Q: The target is a bacterial restriction endonuclease type IV Mrr domain-containing protein.

Target sequence: MGKFAEYQLATDFRSRKRFPLSVYFNGLPDTDIANTPLNIIEVKQRVKFQRQDGKEMEIDVMALSDDNRVVLVEVKKRNERVGITVVKDFLEKCNTYATMFADKKIMPAFLSTGGFTEEALLFCEDKEIGTAEKIEYFV

Starting nanobody, numbered sequentially like the target: QVQLQESGGGLVQAGGSLRLSCAASGSISSNYFWTWYRQAPGKQREWVATMFDDGDPRYASSVEGRFTLSRDNAKNTVYLQMNSLKPEDTAVYYCNLRDFTSSYWGQGTQVTVSS

Here is the predicted structure of the unmutated complex.
Amino acid sequence: MGKFAEYQLATDFRSRKRFPLSVYFNGLPDTDIANTPLNIIEVKQRVKFQRQDGKEMEIDVMALSDDNRVVLVEVKKRNERVGITVVKDFLEKCNTYATMFADKKIMPAFLSTGGFTEEALLFCEDKEIGTAEKIEYFV
Amino acid sequence: QVQLQESGGGLVQAGGSLRLSCAASGSISSNYFWTWYRQAPGKQREWVATMFDDGDPRYASSVEGRFTLSRDNAKNTVYLQMNSLKPEDTAVYYCNLRDFTSSYWGQGTQVTVSS
């Protein structure tokens, strides 16, 4: 079921004209970069990258805008709430991406249909990771 | 707004050492992390090392074991200790300080390693 949520989000990104990321995710910083509507020109799913330690990492959904912003999304569709350890793993992926692509503005986001622990939500807010718990209105 | 000042570059013989510094002025949030990149003439900019706020330093394989990244939070400064230098380390070294959406670059400092 995580693949369905991922697929629906990617499809919606591909079809939607200019939109602010806050349509989908909460807890975004109140900045010009975060508030400016996105014009998505490319969406990739399950994008693999090689980490510095030789291991691979995978980004579930990656959406590139026409203004050098990239949305990196982790998607979990489970009954269980996502804890801080899982969010920290996602943060590591985003940080690694940032060192590989120094010119990109990165908009990290985490979709968990099972929700988040309170600790994980506070961590996301501190690290400016957008969060979502619902898949409703991906049209 | 953040400004970065690099220093410590120069000319050194192969096998020698240099210590680069990058000092930041202005306000820095805890979400910012430090990276050194280098660029040799005619080549793309290459990642060298990153210091995350709450993690260990990470290094490119070409420099691991020879370079050491450290920081002094009181001075908002990072250091790149470069040992056992090789001619292929010759490049302009750039300090970068960023979070996900803001990115600040120094002017670069030249490192030249003669054989």

Every structure and binding effect discussed here is a computed prediction, not a measurement.

What does the nanobody mutant F33M/R98S/S103Q do?

A: It is far inferior by the score, with no reliable pose. In the parent sequence, R98 in CDR3 hydrogen-bonds to the backbone of target A102 and K104, while F33 and S103 only graze the target. Serine is probably too short to make those bonds, though no swap is tested alone.

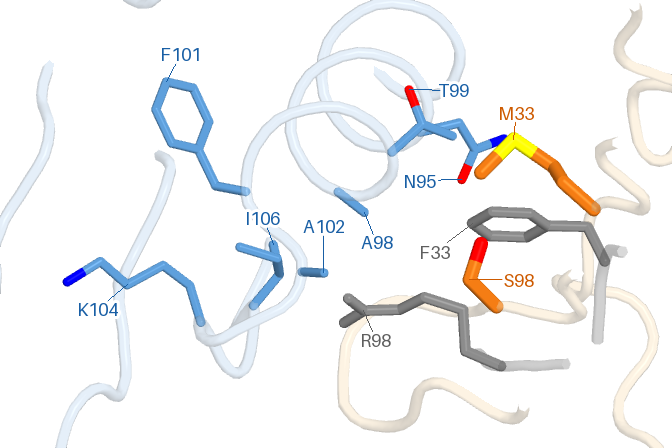
R98S and F33M near target A98, A102 and K104, with old side chains gray, new ones orange and target residues blue. The close-ups each come from a single predicted structure, whose polar contacts are dashed; some don't hold up in repeat predictions, and the text doesn't count them.

Q: And R58H/F100I/T101N?

A: A large predicted loss, and the model cannot place the binder. F100 in CDR3 normally rests against target L91, C94, I106 and P108, its backbone bonding to that of I106. Isoleucine may fill this hydrophobic patch poorly. The other swaps alter T101, which sits on target I33, and R58, which brushes target E92.

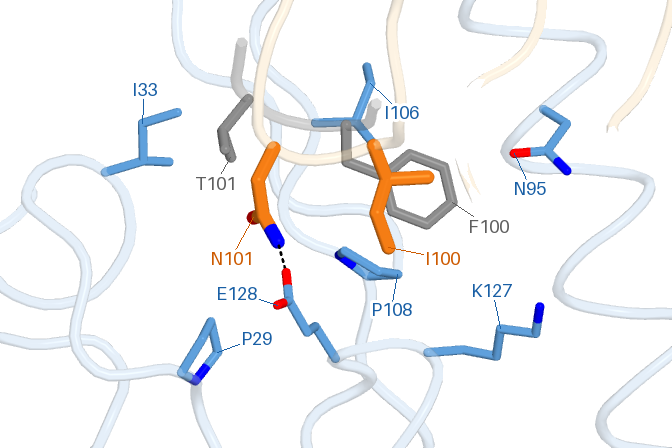
F100I and T101N beside target I33, I106 and P108.

Q: How does F33S/T50S/F100I fare?

A: It is much less likely to bind, by the model, and has no dependable pose. Besides losing two aromatic rings, it removes a methyl group from T50 in CDR2, which lies against target T99.

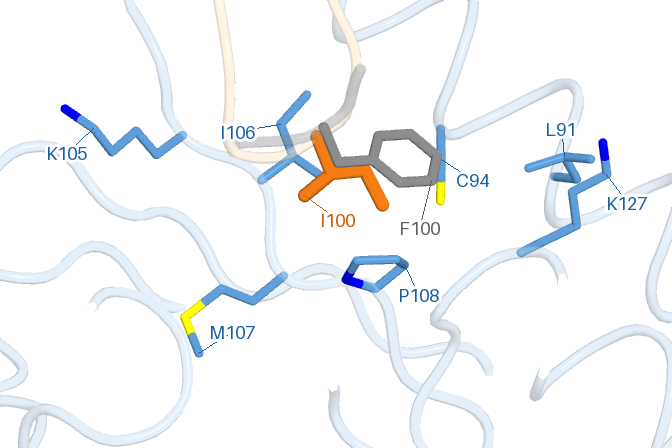
F100I, overlaid on the parent pose, near target L91, C94 and I106.

Q: What about P57I/F100W?

A: The pair is computed to be strongly unfavorable, leaving the pose uncertain. P57 in CDR2 has no lasting target contact, and tryptophan keeps position 100 aromatic, so the contacts offer no clear cause.

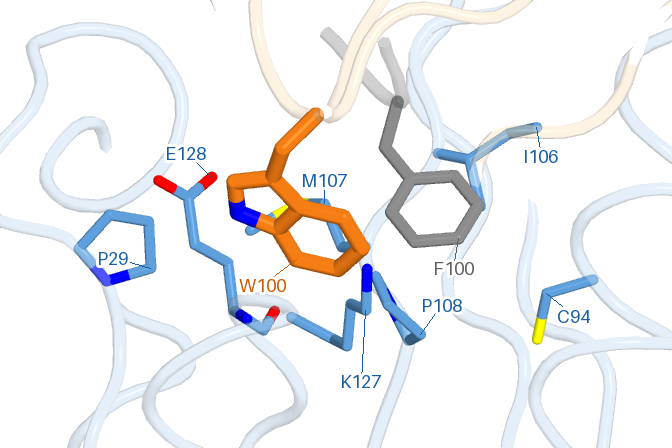
F100W, overlaid on the parent pose, near target C94, I106 and P108.

Q: What happens with N31L/F52W/D53P?

A: This is predicted to be harmful. In CDR1, L31 trades a hydrogen bond to the backbone of target D126 for packing on E128. In CDR2, W52 keeps the contact with target N95 and adds E92. Binder F33 and R98 also gain contacts, to no net benefit. Position 53 has no steady contact before or after, but proline may constrain the loop.

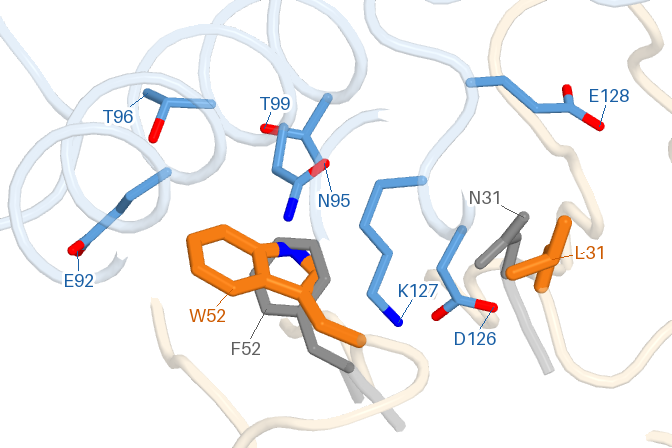
F52W and N31L with target E92, N95, D126 and E128.

Q: And N31Y/F33R/R58V?

A: It is far inferior by the score, and no trustworthy pose emerges. Tyrosine replaces the asparagine that bonded to target D126, arginine brings charge beside target N95, A98 and T99, and valine removes a charge near target E92. Any of them could be responsible.

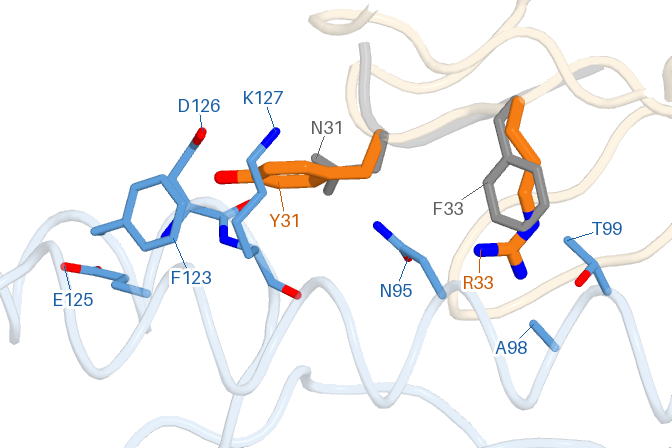
F33R and N31Y, overlaid on the parent pose, near target A98 and D126.

Q: What does N31L/F52W do?

A: It is predicted to be harmless, with no real gain. L31 makes no stable contact, W52 stays on target N95, and binder F33 settles against target N95 and A98. Binder R58 sits near the like-charged target R51. The comparison with N31L/F52W/D53P points to proline as the cost in that mutant.

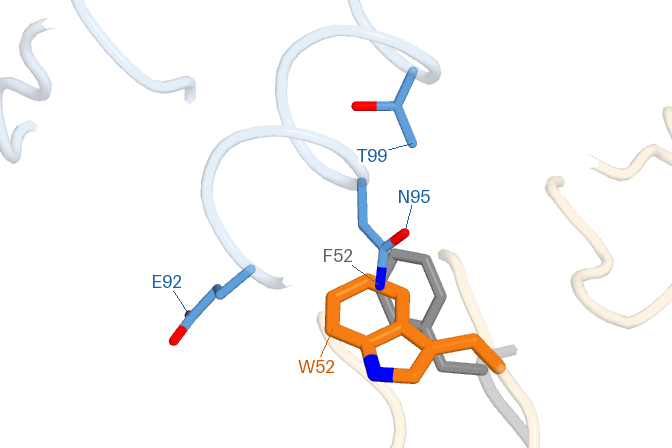
F52W beside target E92, N95 and T99.

Q: And N31L/F52W/R58E?

A: By the score, it is about level with the parent sequence. E58 forms a salt bridge with target R51 but also approaches the negative target D53, which may offset it. L31 lies against target K127 and E128. W52 covers target N95 and T99, while binder T50 loses its contact with T99.

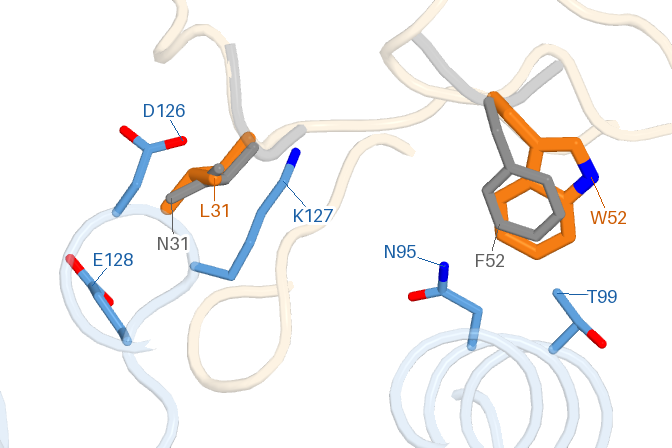
F52W and N31L with target N95, T99, K127 and E128.

Q: What about F52W/R58E?

A: A predicted loss. E58 again pairs with target R51, and W52 again takes over target T99 from binder T50. The only sequence difference from the previous mutant is at 31, so leucine appears more useful than asparagine in this setting.

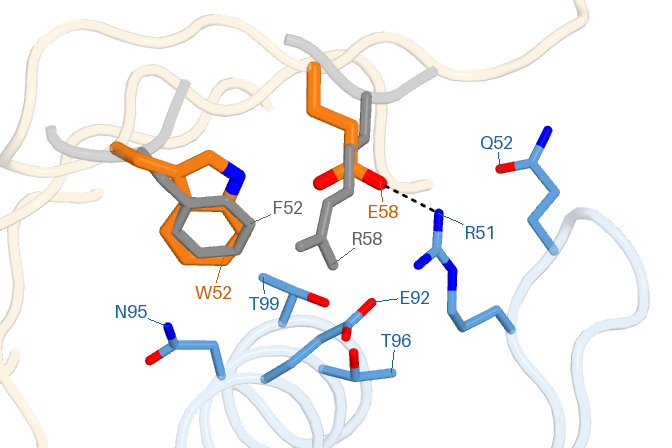
F52W and R58E with target R51, N95 and T99.

Q: How does F52M/F100W fare?

A: It is computed to be strongly unfavorable, with no settled pose. Methionine removes the flat ring lying on target N95, while tryptophan enlarges the ring at 100. Their effects cannot be separated.

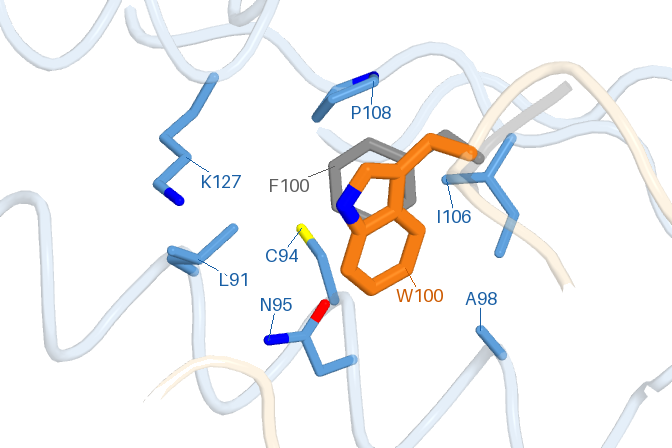
F100W, overlaid on the parent pose, near target L91, C94 and P108.

Q: And F52K/F100I?

A: Binding is far less likely, by the model, which finds no convincing placement. The rings on target N95 and on the hydrophobic patch both disappear. Every mutant containing F100I has fared this way, though always alongside other swaps.

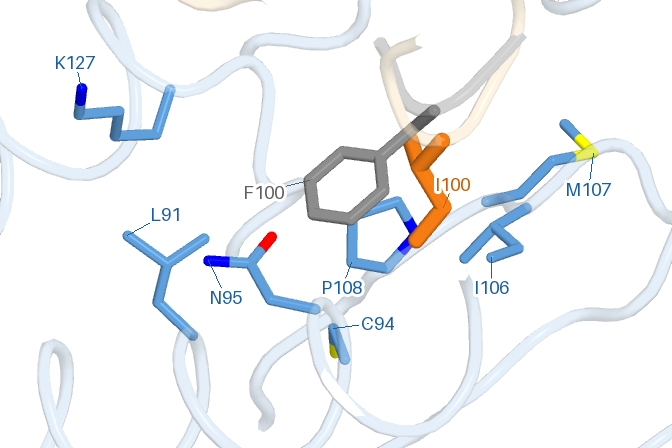
F100I, overlaid on the parent pose, near target C94, I106 and P108.

Q: What does R58Q/F100E do?

A: It is predicted to be very harmful, and the pose is unresolved. R58 had only a marginal contact, so the likelier cause is glutamate, whose charge would be costly to bury against target L91 and I106.

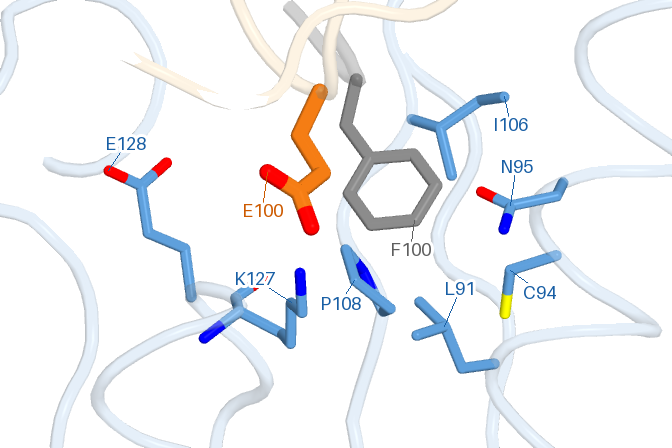
F100E, overlaid on the parent pose, near target L91 and I106.

Q: And R58K/F100W?

A: It is superior by the score and becomes the parent sequence. W100 keeps all of phenylalanine's packing and the backbone bond to target I106. It adds a hydrogen bond to the backbone of target K127, presumably through its indole NH. K58 still only brushes target E92, and binder R98 now leans on target A98. The new bond is a plausible benefit, but F100W fares badly with P57I or F52M, so its partners seem to matter.

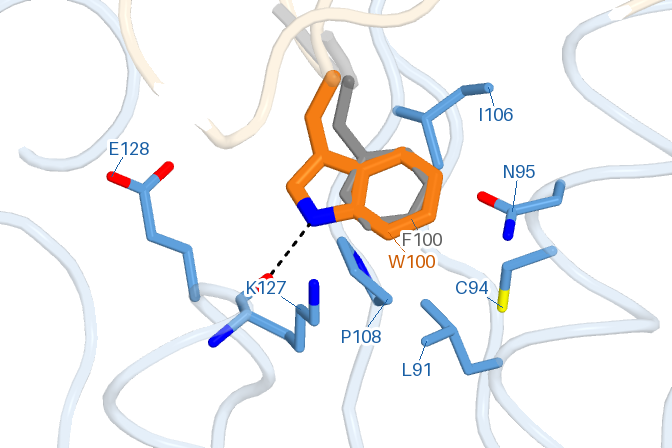
F100W among target L91, C94, I106, P108 and K127.

Q: What happens with N31L/F33W/D99S?

A: A predicted gain, and all three swaps are carried forward. L31 gives up the bond to target D126 and rests on K127 and E128, whose side chains have nonpolar stems. W33 packs on target A98 as F33 does in the parent sequence, while binder R98 loses its packing there. Position 99 in CDR3 has no steady contact either way. No single swap can be credited.

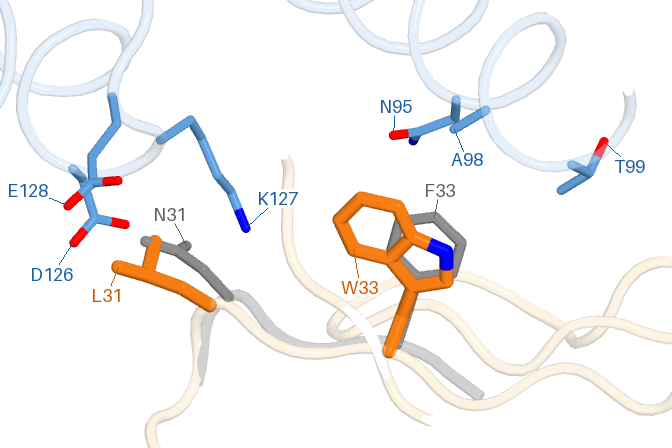
N31L and F33W with target A98, D126, K127 and E128.

Q: And L31E/R98E/W100F?

A: It is far inferior by the score, and the binder adopts a different pose. F100 lands on another surface, including target V47, M62, L64 and V70, while E31 and E98 only skim the target. Glutamate cannot donate the side-chain hydrogen bonds that R98 makes to target A102 and K104, and at 31 it would face the negative target E128. Either could drive the shift.

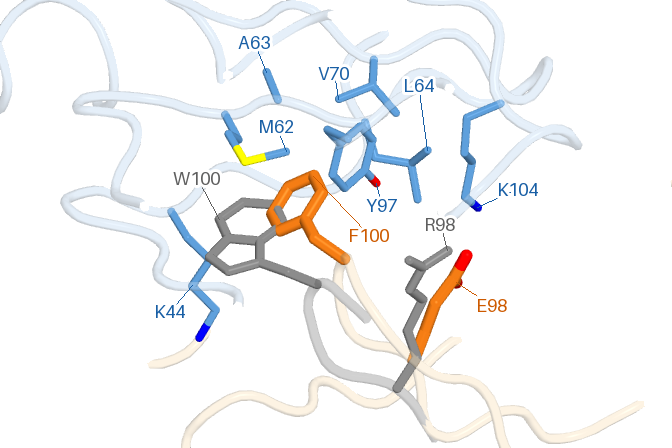
W100F and R98E, with the old binder overlaid on the new pose, near target M62, L64 and K104.

Q: What about Y32M/P57I/S103G?

A: It is computed to be favorable and becomes the parent sequence. None of the new residues contacts the target steadily, and G103 drops a faint contact with target A102, so the effect may be indirect. Binder F52 gains packing on target T99 and framework W105 hydrogen-bonds to target D103, while L31 leaves target K127. P57I is tolerated here despite its earlier showing with F100W, which the contacts do not explain.

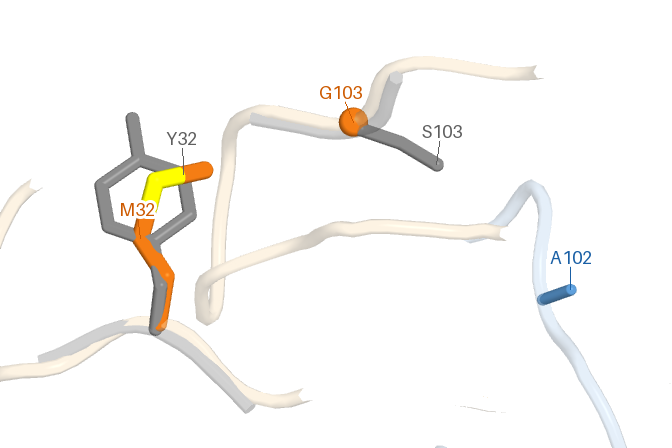
S103G and Y32M, with target A102.

Q: Which design is best overall?

A: This last one, carrying N31L/Y32M/F33W/P57I/R58K/D99S/F100W/S103G. It is far superior to the start by the score, and its interface is modelled with confidence.

Final sequence: QVQLQESGGGLVQAGGSLRLSCAASGSISSLMWWTWYRQAPGKQREWVATMFDDGDIKYASSVEGRFTLSRDNAKNTVYLQMNSLKPEDTAVYYCNLRSWTSGYWGQGTQVTVSS

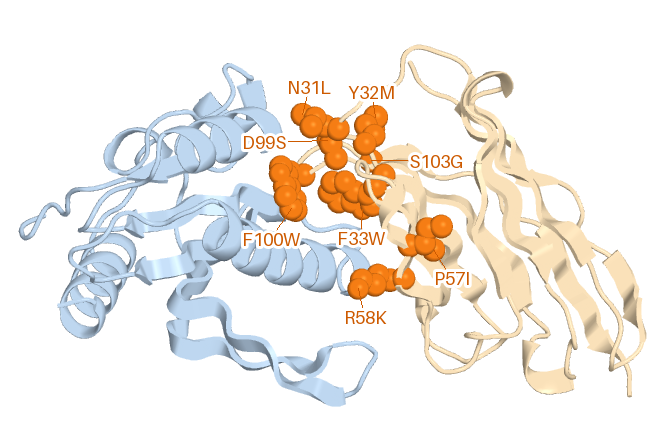
The final complex, with the target pale blue, the binder pale orange and side chains that differ from the start as orange spheres.

Q: What does this target want from a binder?

A: The predictions favor a large aromatic at binder position 100, covering target L91, C94, I106 and P108. Tryptophan there can also bond to the backbone of target K127. They favor arginine at 98 for the backbone of target F101, A102 and K104. Along the target helix bearing N95, A98 and T99, they favor aromatics at 33 and 52 and threonine at 50. At the edges, binder L31 suits target E128 and binder T101 rests on target I33.

The framework contributes too: Y37, W47 and W105 meet target Q52, T99, A102 and D103. The final model also has salt bridges from binder R45 to target D103 and from binder D53 to target K127.

The predictions argue against proline at 53 and show no benefit from glutamate at 58. They also disfavor mutants with isoleucine or glutamate at 100, serine or glutamate at 98, or no ring at 33 or 52, although those swaps are seen only in combination with others.